Designing a minibinder against an SMI1/KNR4 family protein

A glutamate on a loop, set between a histidine and a pair of aspartates, marks this site on an SMI1/KNR4 family protein from Bacillales. Around it lie aromatic rings, further acids and a glycine-rich loop. The binder is a 71-residue miniprotein that meets this surface with two helices. Every structure and binding effect described here comes from computation, not from laboratory measurement.

Target sequence: MWKEFVTAISNEYHFGNPASKTDVTQLQVELNVELTKELVGLFSETNGIFDYYHCPLIWSAKQVLEDNLFFRNFEEYQDLYMPFDNLLFFSDAGNGDLFCYAITKNGTIEKTDIYVWNHEDDSRIWVASSLQDYIEGWLTGRISV

Starting binder: MLTEEQIEFVFDRYAEKIKKRLPNFKGDPEARERKARRMAVSLIGFLARNGVSEETIEEVFERLAEVIESA

A model of the two together, with the target as the first chain:
């Protein structure tokens, strides 16, 4: 269970109600992506995982939809960064960097690997083998930016 | 909607990274300028995504530009 997994590591986070299936379906359609089973499972327990600052561990389904659309369409990014269509962002690192999955051109996420997008140099660097590995690594300090 | 306190928290994190990264940047001047623009536009994008008014974004941008210039 995702809630128990997080609280076993840190008591600084809180949870929401489960995401509606409609919201999860809508984000998949609008972003042309099929979410991983692990992320769908997390949303079935809680619609995001939040701290007391504006740096959620996992965004809500609405934020995933809205912010990925923002990154894909924001004009000021287009001459600074490569396109974002092949990334699914799900968390801010709190300093401008974002955590993400890689999306194939067919709209699938074939590997559960997690990457960090670096806003300073547009790099897309591997940080974790799965959502669970990312959460554990971030909360324990093994993953940092 | 971000509070003033939340905006200051994010600004401080961006400013801290600028103060550490730009003085130590060893690339050519054009690459340094591009890195600085990316850092500034990233903050602008964060504020815009979170519904911050254009007026407040402009004020924060001016403050960040001063940090960039002094770095």

Substitutions are always in the binder. Each mutant is built on the current lead, initially the starting binder, and is carried forward only if predicted to do better.

Q: If the starting binder acquires V to H at position 10, which way would binding move?

A: Upward, by prediction, making this the current lead. Neither residue at this first-helix position touches the target steadily, so direct contacts do not explain the gain. Nearby, binder K17 trades a salt bridge with target D97 for hydrogen bonds to H119 and the N95 backbone.

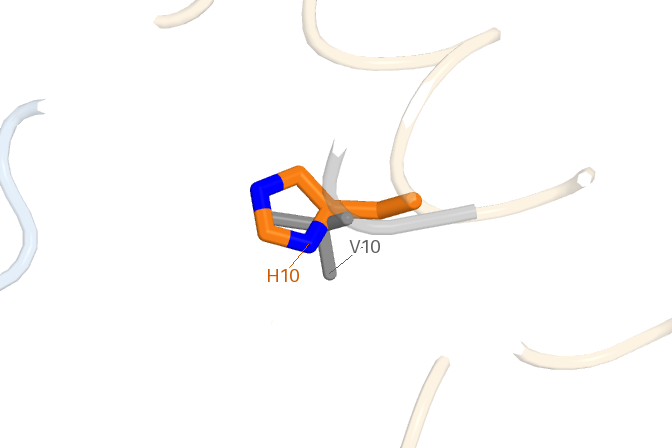
V to H at position 10, with the old side chain gray, the new one orange, and no target residue (blue in other close-ups) near enough to draw. The close-ups each come from a single predicted structure, whose polar contacts are dashed; the text goes by what most predictions agree on, which may be fewer bonds.

Q: How would K to T at position 17, S to H at 42 and F to R at 46 affect complex formation?

A: It is predicted to be strongly disfavoured. On the second helix, H42 reaches beyond target H119 to F71, G96 and W117, and R46 forms a salt bridge with target D92. But the shorter T17 loses target H119, and binder R13 and K35 lose their polar links. New contacts need not add up to a better design.

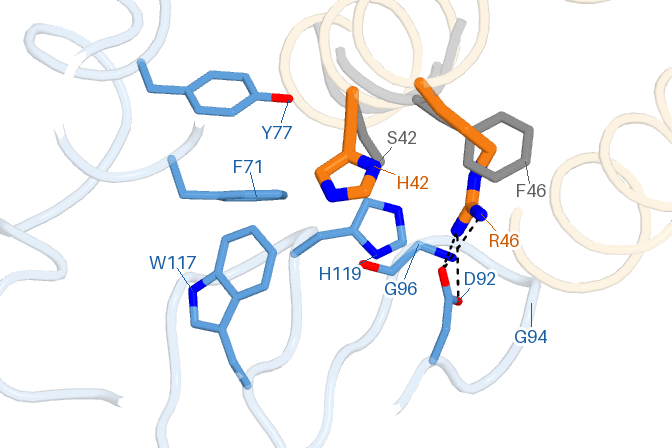
S to H at 42 and F to R at 46, with target F71, D92, W117 and H119.

Q: Is M to F at position 39 a gain-of-affinity substitution?

A: No, predicted affinity is about unchanged. Methionine rests against target E120, and the ring also covers H119, but binder R38 stops packing against E120, so gains and losses may cancel.

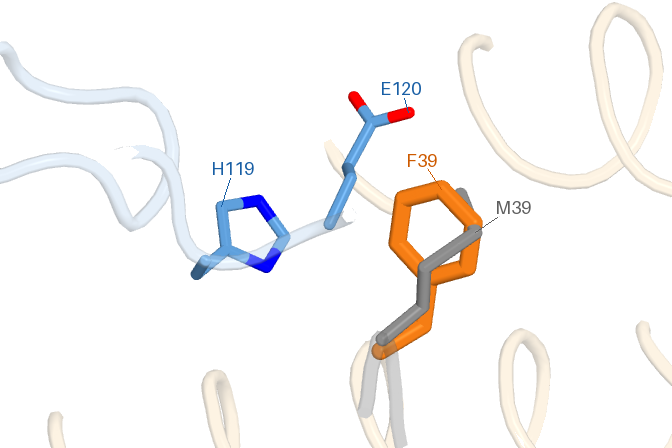
M to F at 39, with target H119 and E120.

Q: Do R to Y at position 34, R to N at 37 and R to K at 49 improve on the current lead?

A: No, they are a large predicted step backward. Position 34 remains marginal, and N37 only grazes target L80, which arginine lay against. K49 keeps the salt bridge to target D67 but loses D92 and F71, perhaps because lysine lacks arginine's broad, flat charged tip.

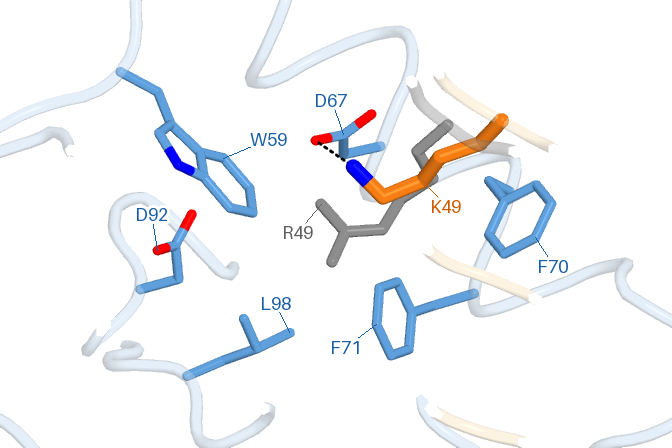
R to K at 49, with target D67, F70, F71 and D92.

Q: Is the mutant with K to H at position 35, M to F at 39 and G to W at 45 an upgrade or a downgrade?

A: A predicted upgrade, and all three substitutions enter the current lead. Glycine 45, having no side chain, hardly meets the target. Tryptophan nestles against target W59, F70, F71 and L98 and hydrogen-bonds to D67, suiting a greasy patch with an acidic edge. H35 replaces a salt bridge to target E120 with packing and a backbone hydrogen bond, while F39 again adds H119. Filling the patch is a plausible cause, though W45 is never tested alone.

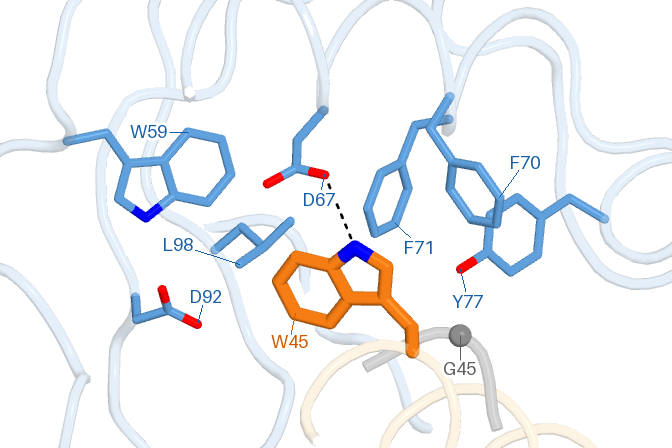
G to W at 45, with target W59, D67, F70, F71 and L98.

Q: If the current lead acquires R to F at position 37, R to Y at 38 and R to T at 49, where would binding go?

A: Downward, most likely, and the modelled pose shifts. F37 finds target F74 and Y38 settles among the target's rings, including F71, Y77 and W117. Gone, however, are the arginines' salt bridges to target E76, D79 and D67, and R38's hydrogen bonds to the L80 and E120 backbones. The added packing apparently cannot compensate.

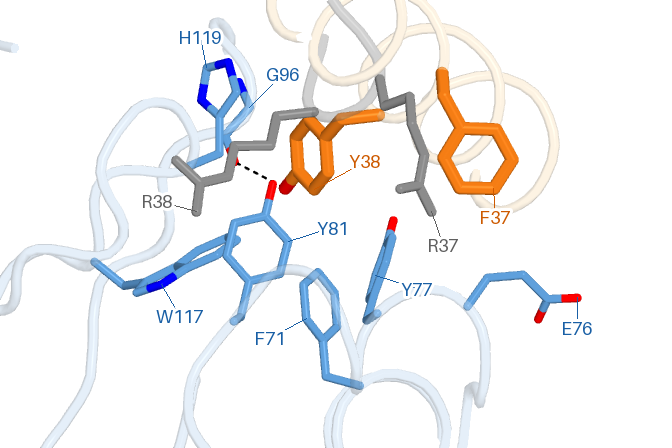
R to F at 37 and R to Y at 38, with target F71, E76, Y77 and W117.

Q: What does F to V at position 46 do to complex formation?

A: It is predicted to leave it largely unaffected. Phenylalanine lies against target H54 and C55, whereas valine makes no lasting contact, suggesting that this packing contributes little.

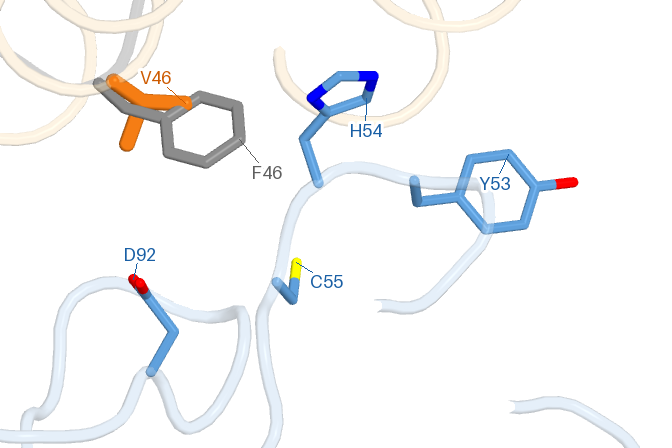
F to V at 46, with target H54 and C55.

Q: Does F to K at position 9 gain affinity?

A: No, it reduces predicted affinity. Phenylalanine rests on target Y53, and lysine makes no stable contact. Binder L2, E5 and Q6 also lose contacts with target H54 and Y52, so the ring may steady this end of the first helix.

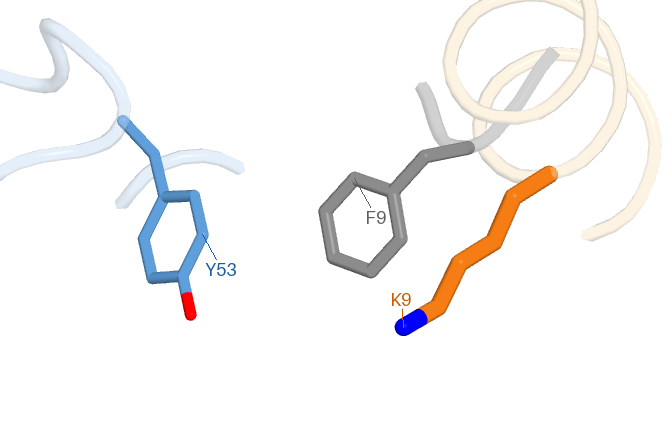
F to K at 9, with target Y53.

Q: Is the mutant with Q to L at position 6, R to M at 38 and N to T at 50 an improvement?

A: No, it is a big step backward in the prediction. L6 touches target Y53 but loses the hydrogen bond to the Y52 backbone. M38 preserves arginine's packing without its backbone hydrogen bonds, and T50 loses the bond to target H54. Each removes a hydrogen bond, so the blame cannot be divided.

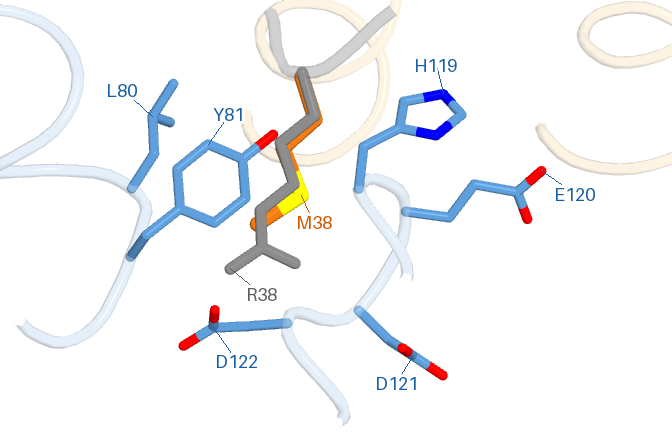
R to M at 38, with target L80, Y81 and E120.

Q: Are F to G at position 9, Y to R at 14 and F to I at 46 together an upgrade or a downgrade?

A: A steep predicted downgrade, with no reliable placement on the target. The original rings contact target Y53, N95, G96, H54 and C55. Removing all three, and putting flexible glycine into a helix, may undermine both interface and fold.

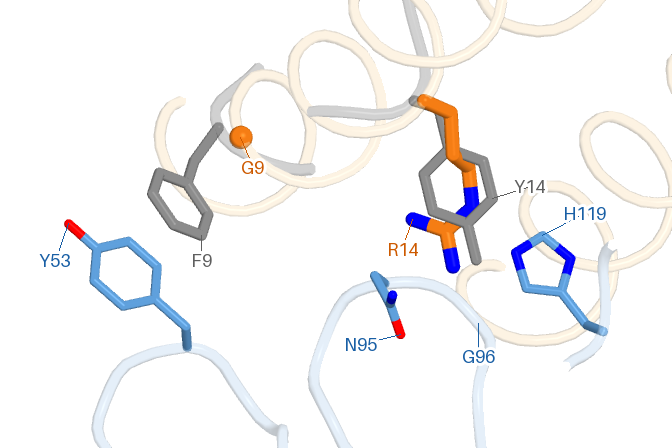
F to G at 9 and Y to R at 14, laid onto the current lead's pose, with target Y53, N95 and G96.

Q: Which way would binding move with F to M at position 9, R to Q at 37 and V to I at 41?

A: Sharply downward, most likely. M9 loses target Y53, Q37 gives up the salt bridges to E76 and D79, and I41 exchanges E76 for F74. Binder E5 and Q6 again release target Y52, echoing the result with lysine at 9.

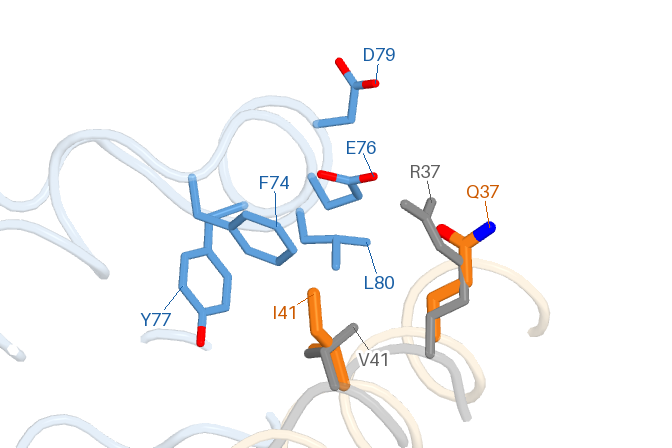
R to Q at 37 and V to I at 41, with target F74, E76, Y77, D79 and L80.

Q: How does complex formation fare with Q to H at position 6, F to Y at 9 and R to Q at 49?

A: It is predicted to be heavily disfavoured. H6 moves from target Y52 to Y53, while Y9 loses steady contact with Y53. Q49 hydrogen-bonds to target D67 but, being neutral, cannot replace the salt bridge. Any of these could contribute.

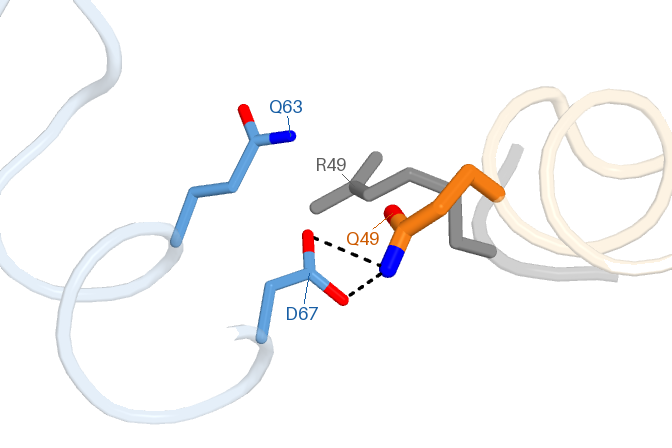
R to Q at 49, with target Q63 and D67.

Q: Do H to S at position 10, V to D at 41 and F to Q at 46 raise affinity?

A: No, predicted affinity falls greatly. In the current lead H10 packs against target Y53 and bonds to its backbone; serine does neither. Q46 leaves target H54 and C55. D41 gives up packing on target L80 and puts a negative charge beside E76, where repulsion is likely.

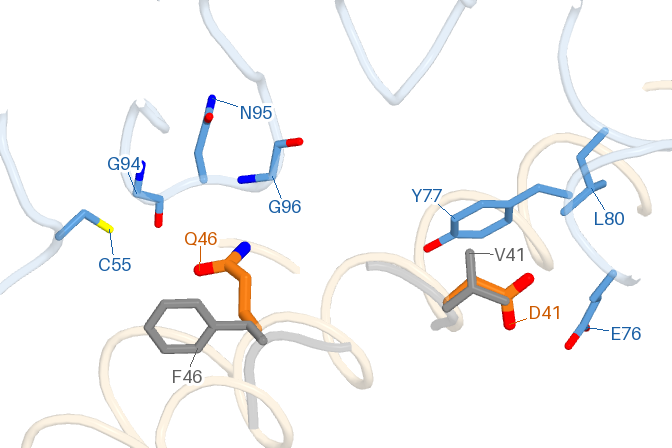
V to D at 41 and F to Q at 46, with target C55, E76, Y77 and L80.

Q: Do Y to W at position 14, R to K at 37 and F to M at 46 improve on the current lead?

A: No, the model gives a large step backward. W14 spreads across target G94, N95 and G96 but loses tyrosine's hydrogen bond to the G96 backbone, whose exposed polar groups may favour a hydroxyl. K37 forms neither of arginine's salt bridges, and M46 only brushes target H54 and C55.

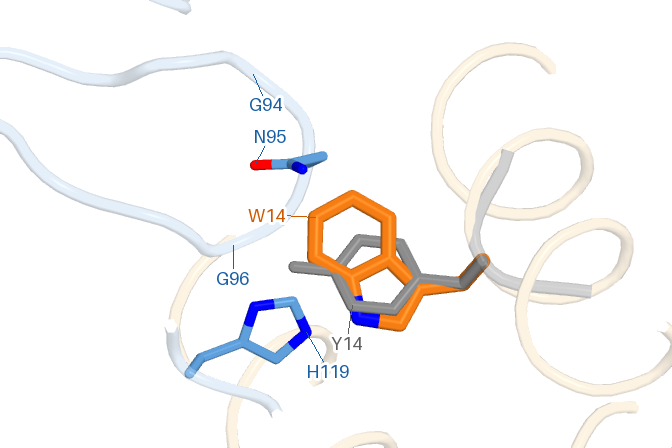
Y to W at 14, with target G94, N95 and G96.

Q: Is N to Y at position 50 an upgrade or a downgrade?

A: A predicted downgrade. Asparagine hydrogen-bonds to target H54, while the longer tyrosine reaches P56, Q63 and D92 instead. The first helix loses hydrogen bonds to target Y52 and Y53, suggesting that the extra bulk disturbs its seating.

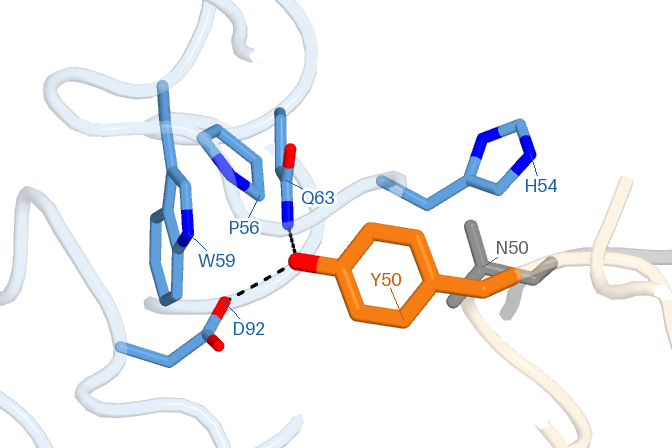
N to Y at 50, with target H54, P56, Q63 and D92.

Q: If the current lead acquires M to Q at position 1, R to K at 13 and R to A at 37, which way would binding move?

A: Probably nowhere; the prediction stays flat. Position 1 still skims target H54, and K13 keeps the hydrogen bond to the G94 backbone. A37 retains target L80 without the salt bridges to E76 and D79. Those bridges seem dispensable, so earlier losses involving position 37 may arise elsewhere.

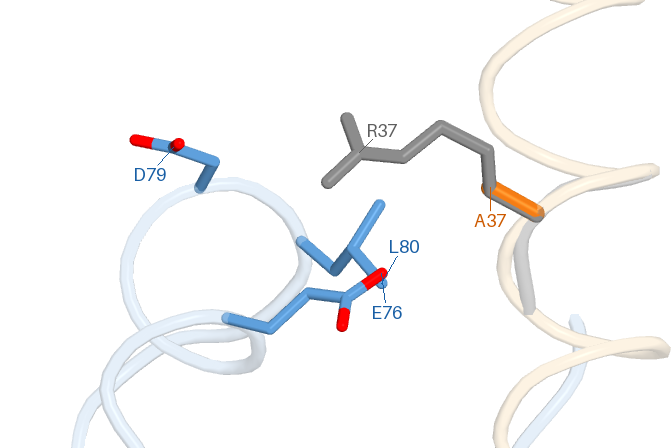
R to A at 37, with target E76, D79 and L80.

Q: What happens to complex formation with Q to M at position 6, R to E at 38 and F to M at 46?

A: It is predicted to be strongly disfavoured, and no trustworthy pose emerges. The replaced residues contact target Y52, H54, C55, L80, Y81 and E120. Glutamate at 38 would face backbone carbonyls and acidic E120, a plausible mismatch, though not isolated here.

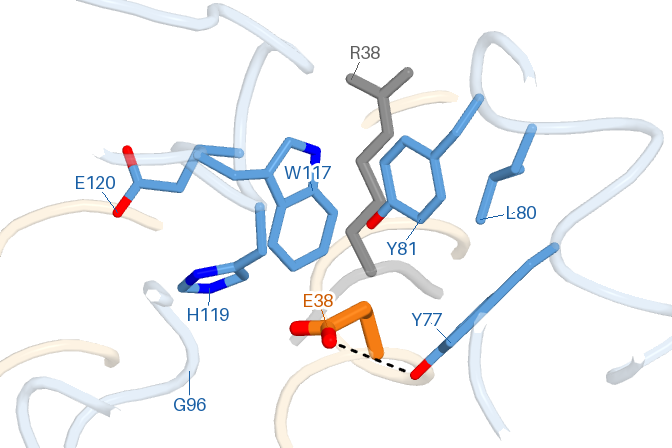
R to E at 38, with target L80, Y81 and E120.

Q: Is R to H at position 37 a gain-of-affinity substitution?

A: No, computed affinity is about the same. Histidine keeps target L80 and replaces both salt bridges with a hydrogen bond and packing at E76, supporting the view that this position needs no charge.

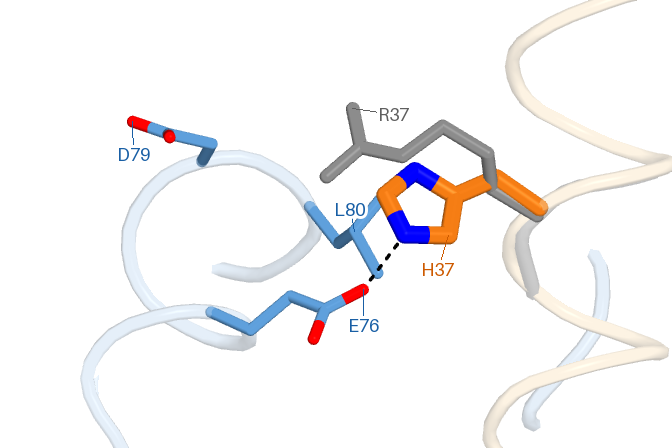
R to H at 37, with target E76, D79 and L80.

Q: Do F to Y at position 9, R to D at 21 and S to I at 42 improve on the current lead?

A: Yes, a predicted improvement, and all three are kept. Serine 42 touches only target H119, while isoleucine also meets F71, Y77, G96 and W117. Y9 stays on target Y53 this time. D21 turns a salt bridge with target E120 into a like-charge pairing, though binder K17 now packs against E120. Nonpolar filling at 42 may outweigh that repulsion, but the substitutions are not separated.

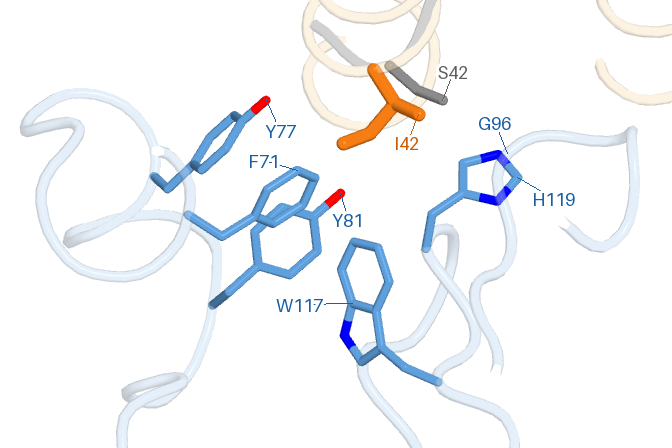
S to I at 42, with target F71, Y77, G96, W117 and H119.

This mutant is the best design overall, predicted to be far better than the start, with a confidently modelled interface. It carries Y9, H10, D21, H35, F39, I42 and W45.

Final binder: MLTEEQIEYHFDRYAEKIKKDLPNFKGDPEARERHARRFAVILIWFLARNGVSEETIEEVFERLAEVIESA

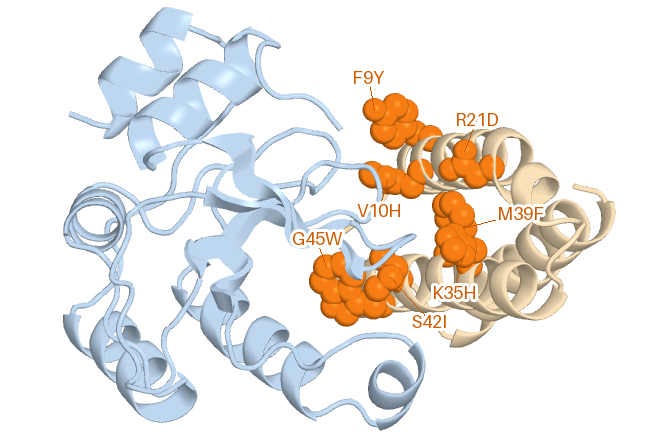
The final complex, with the target pale blue, the binder pale orange and side chains that differ from the start as orange spheres.

For this target, the predictions favour a nonpolar centre on the binder's second helix: tryptophan at 45 against target W59, F70 and F71, isoleucine at 42 against Y77 and W117, and valine at 41 against L80. Around it they favour arginine at 38 for the target's L80 and E120 backbones and at 49 for D67, since every mutant replacing either does worse. This evidence comes from combined substitutions.

On the first helix, they favour a ring at 9 and histidine at 10 beside target Y53 and, less certainly, glutamine at 6 and tyrosine at 14 for hydrogen bonds to the target backbone. Binder position 50 prefers compact asparagine to tyrosine, while 37 and 46 tolerate some smaller residues. The predictions argue against lysine at 9, acids at 38 or 41, and trading established hydrogen bonds for bulk alone.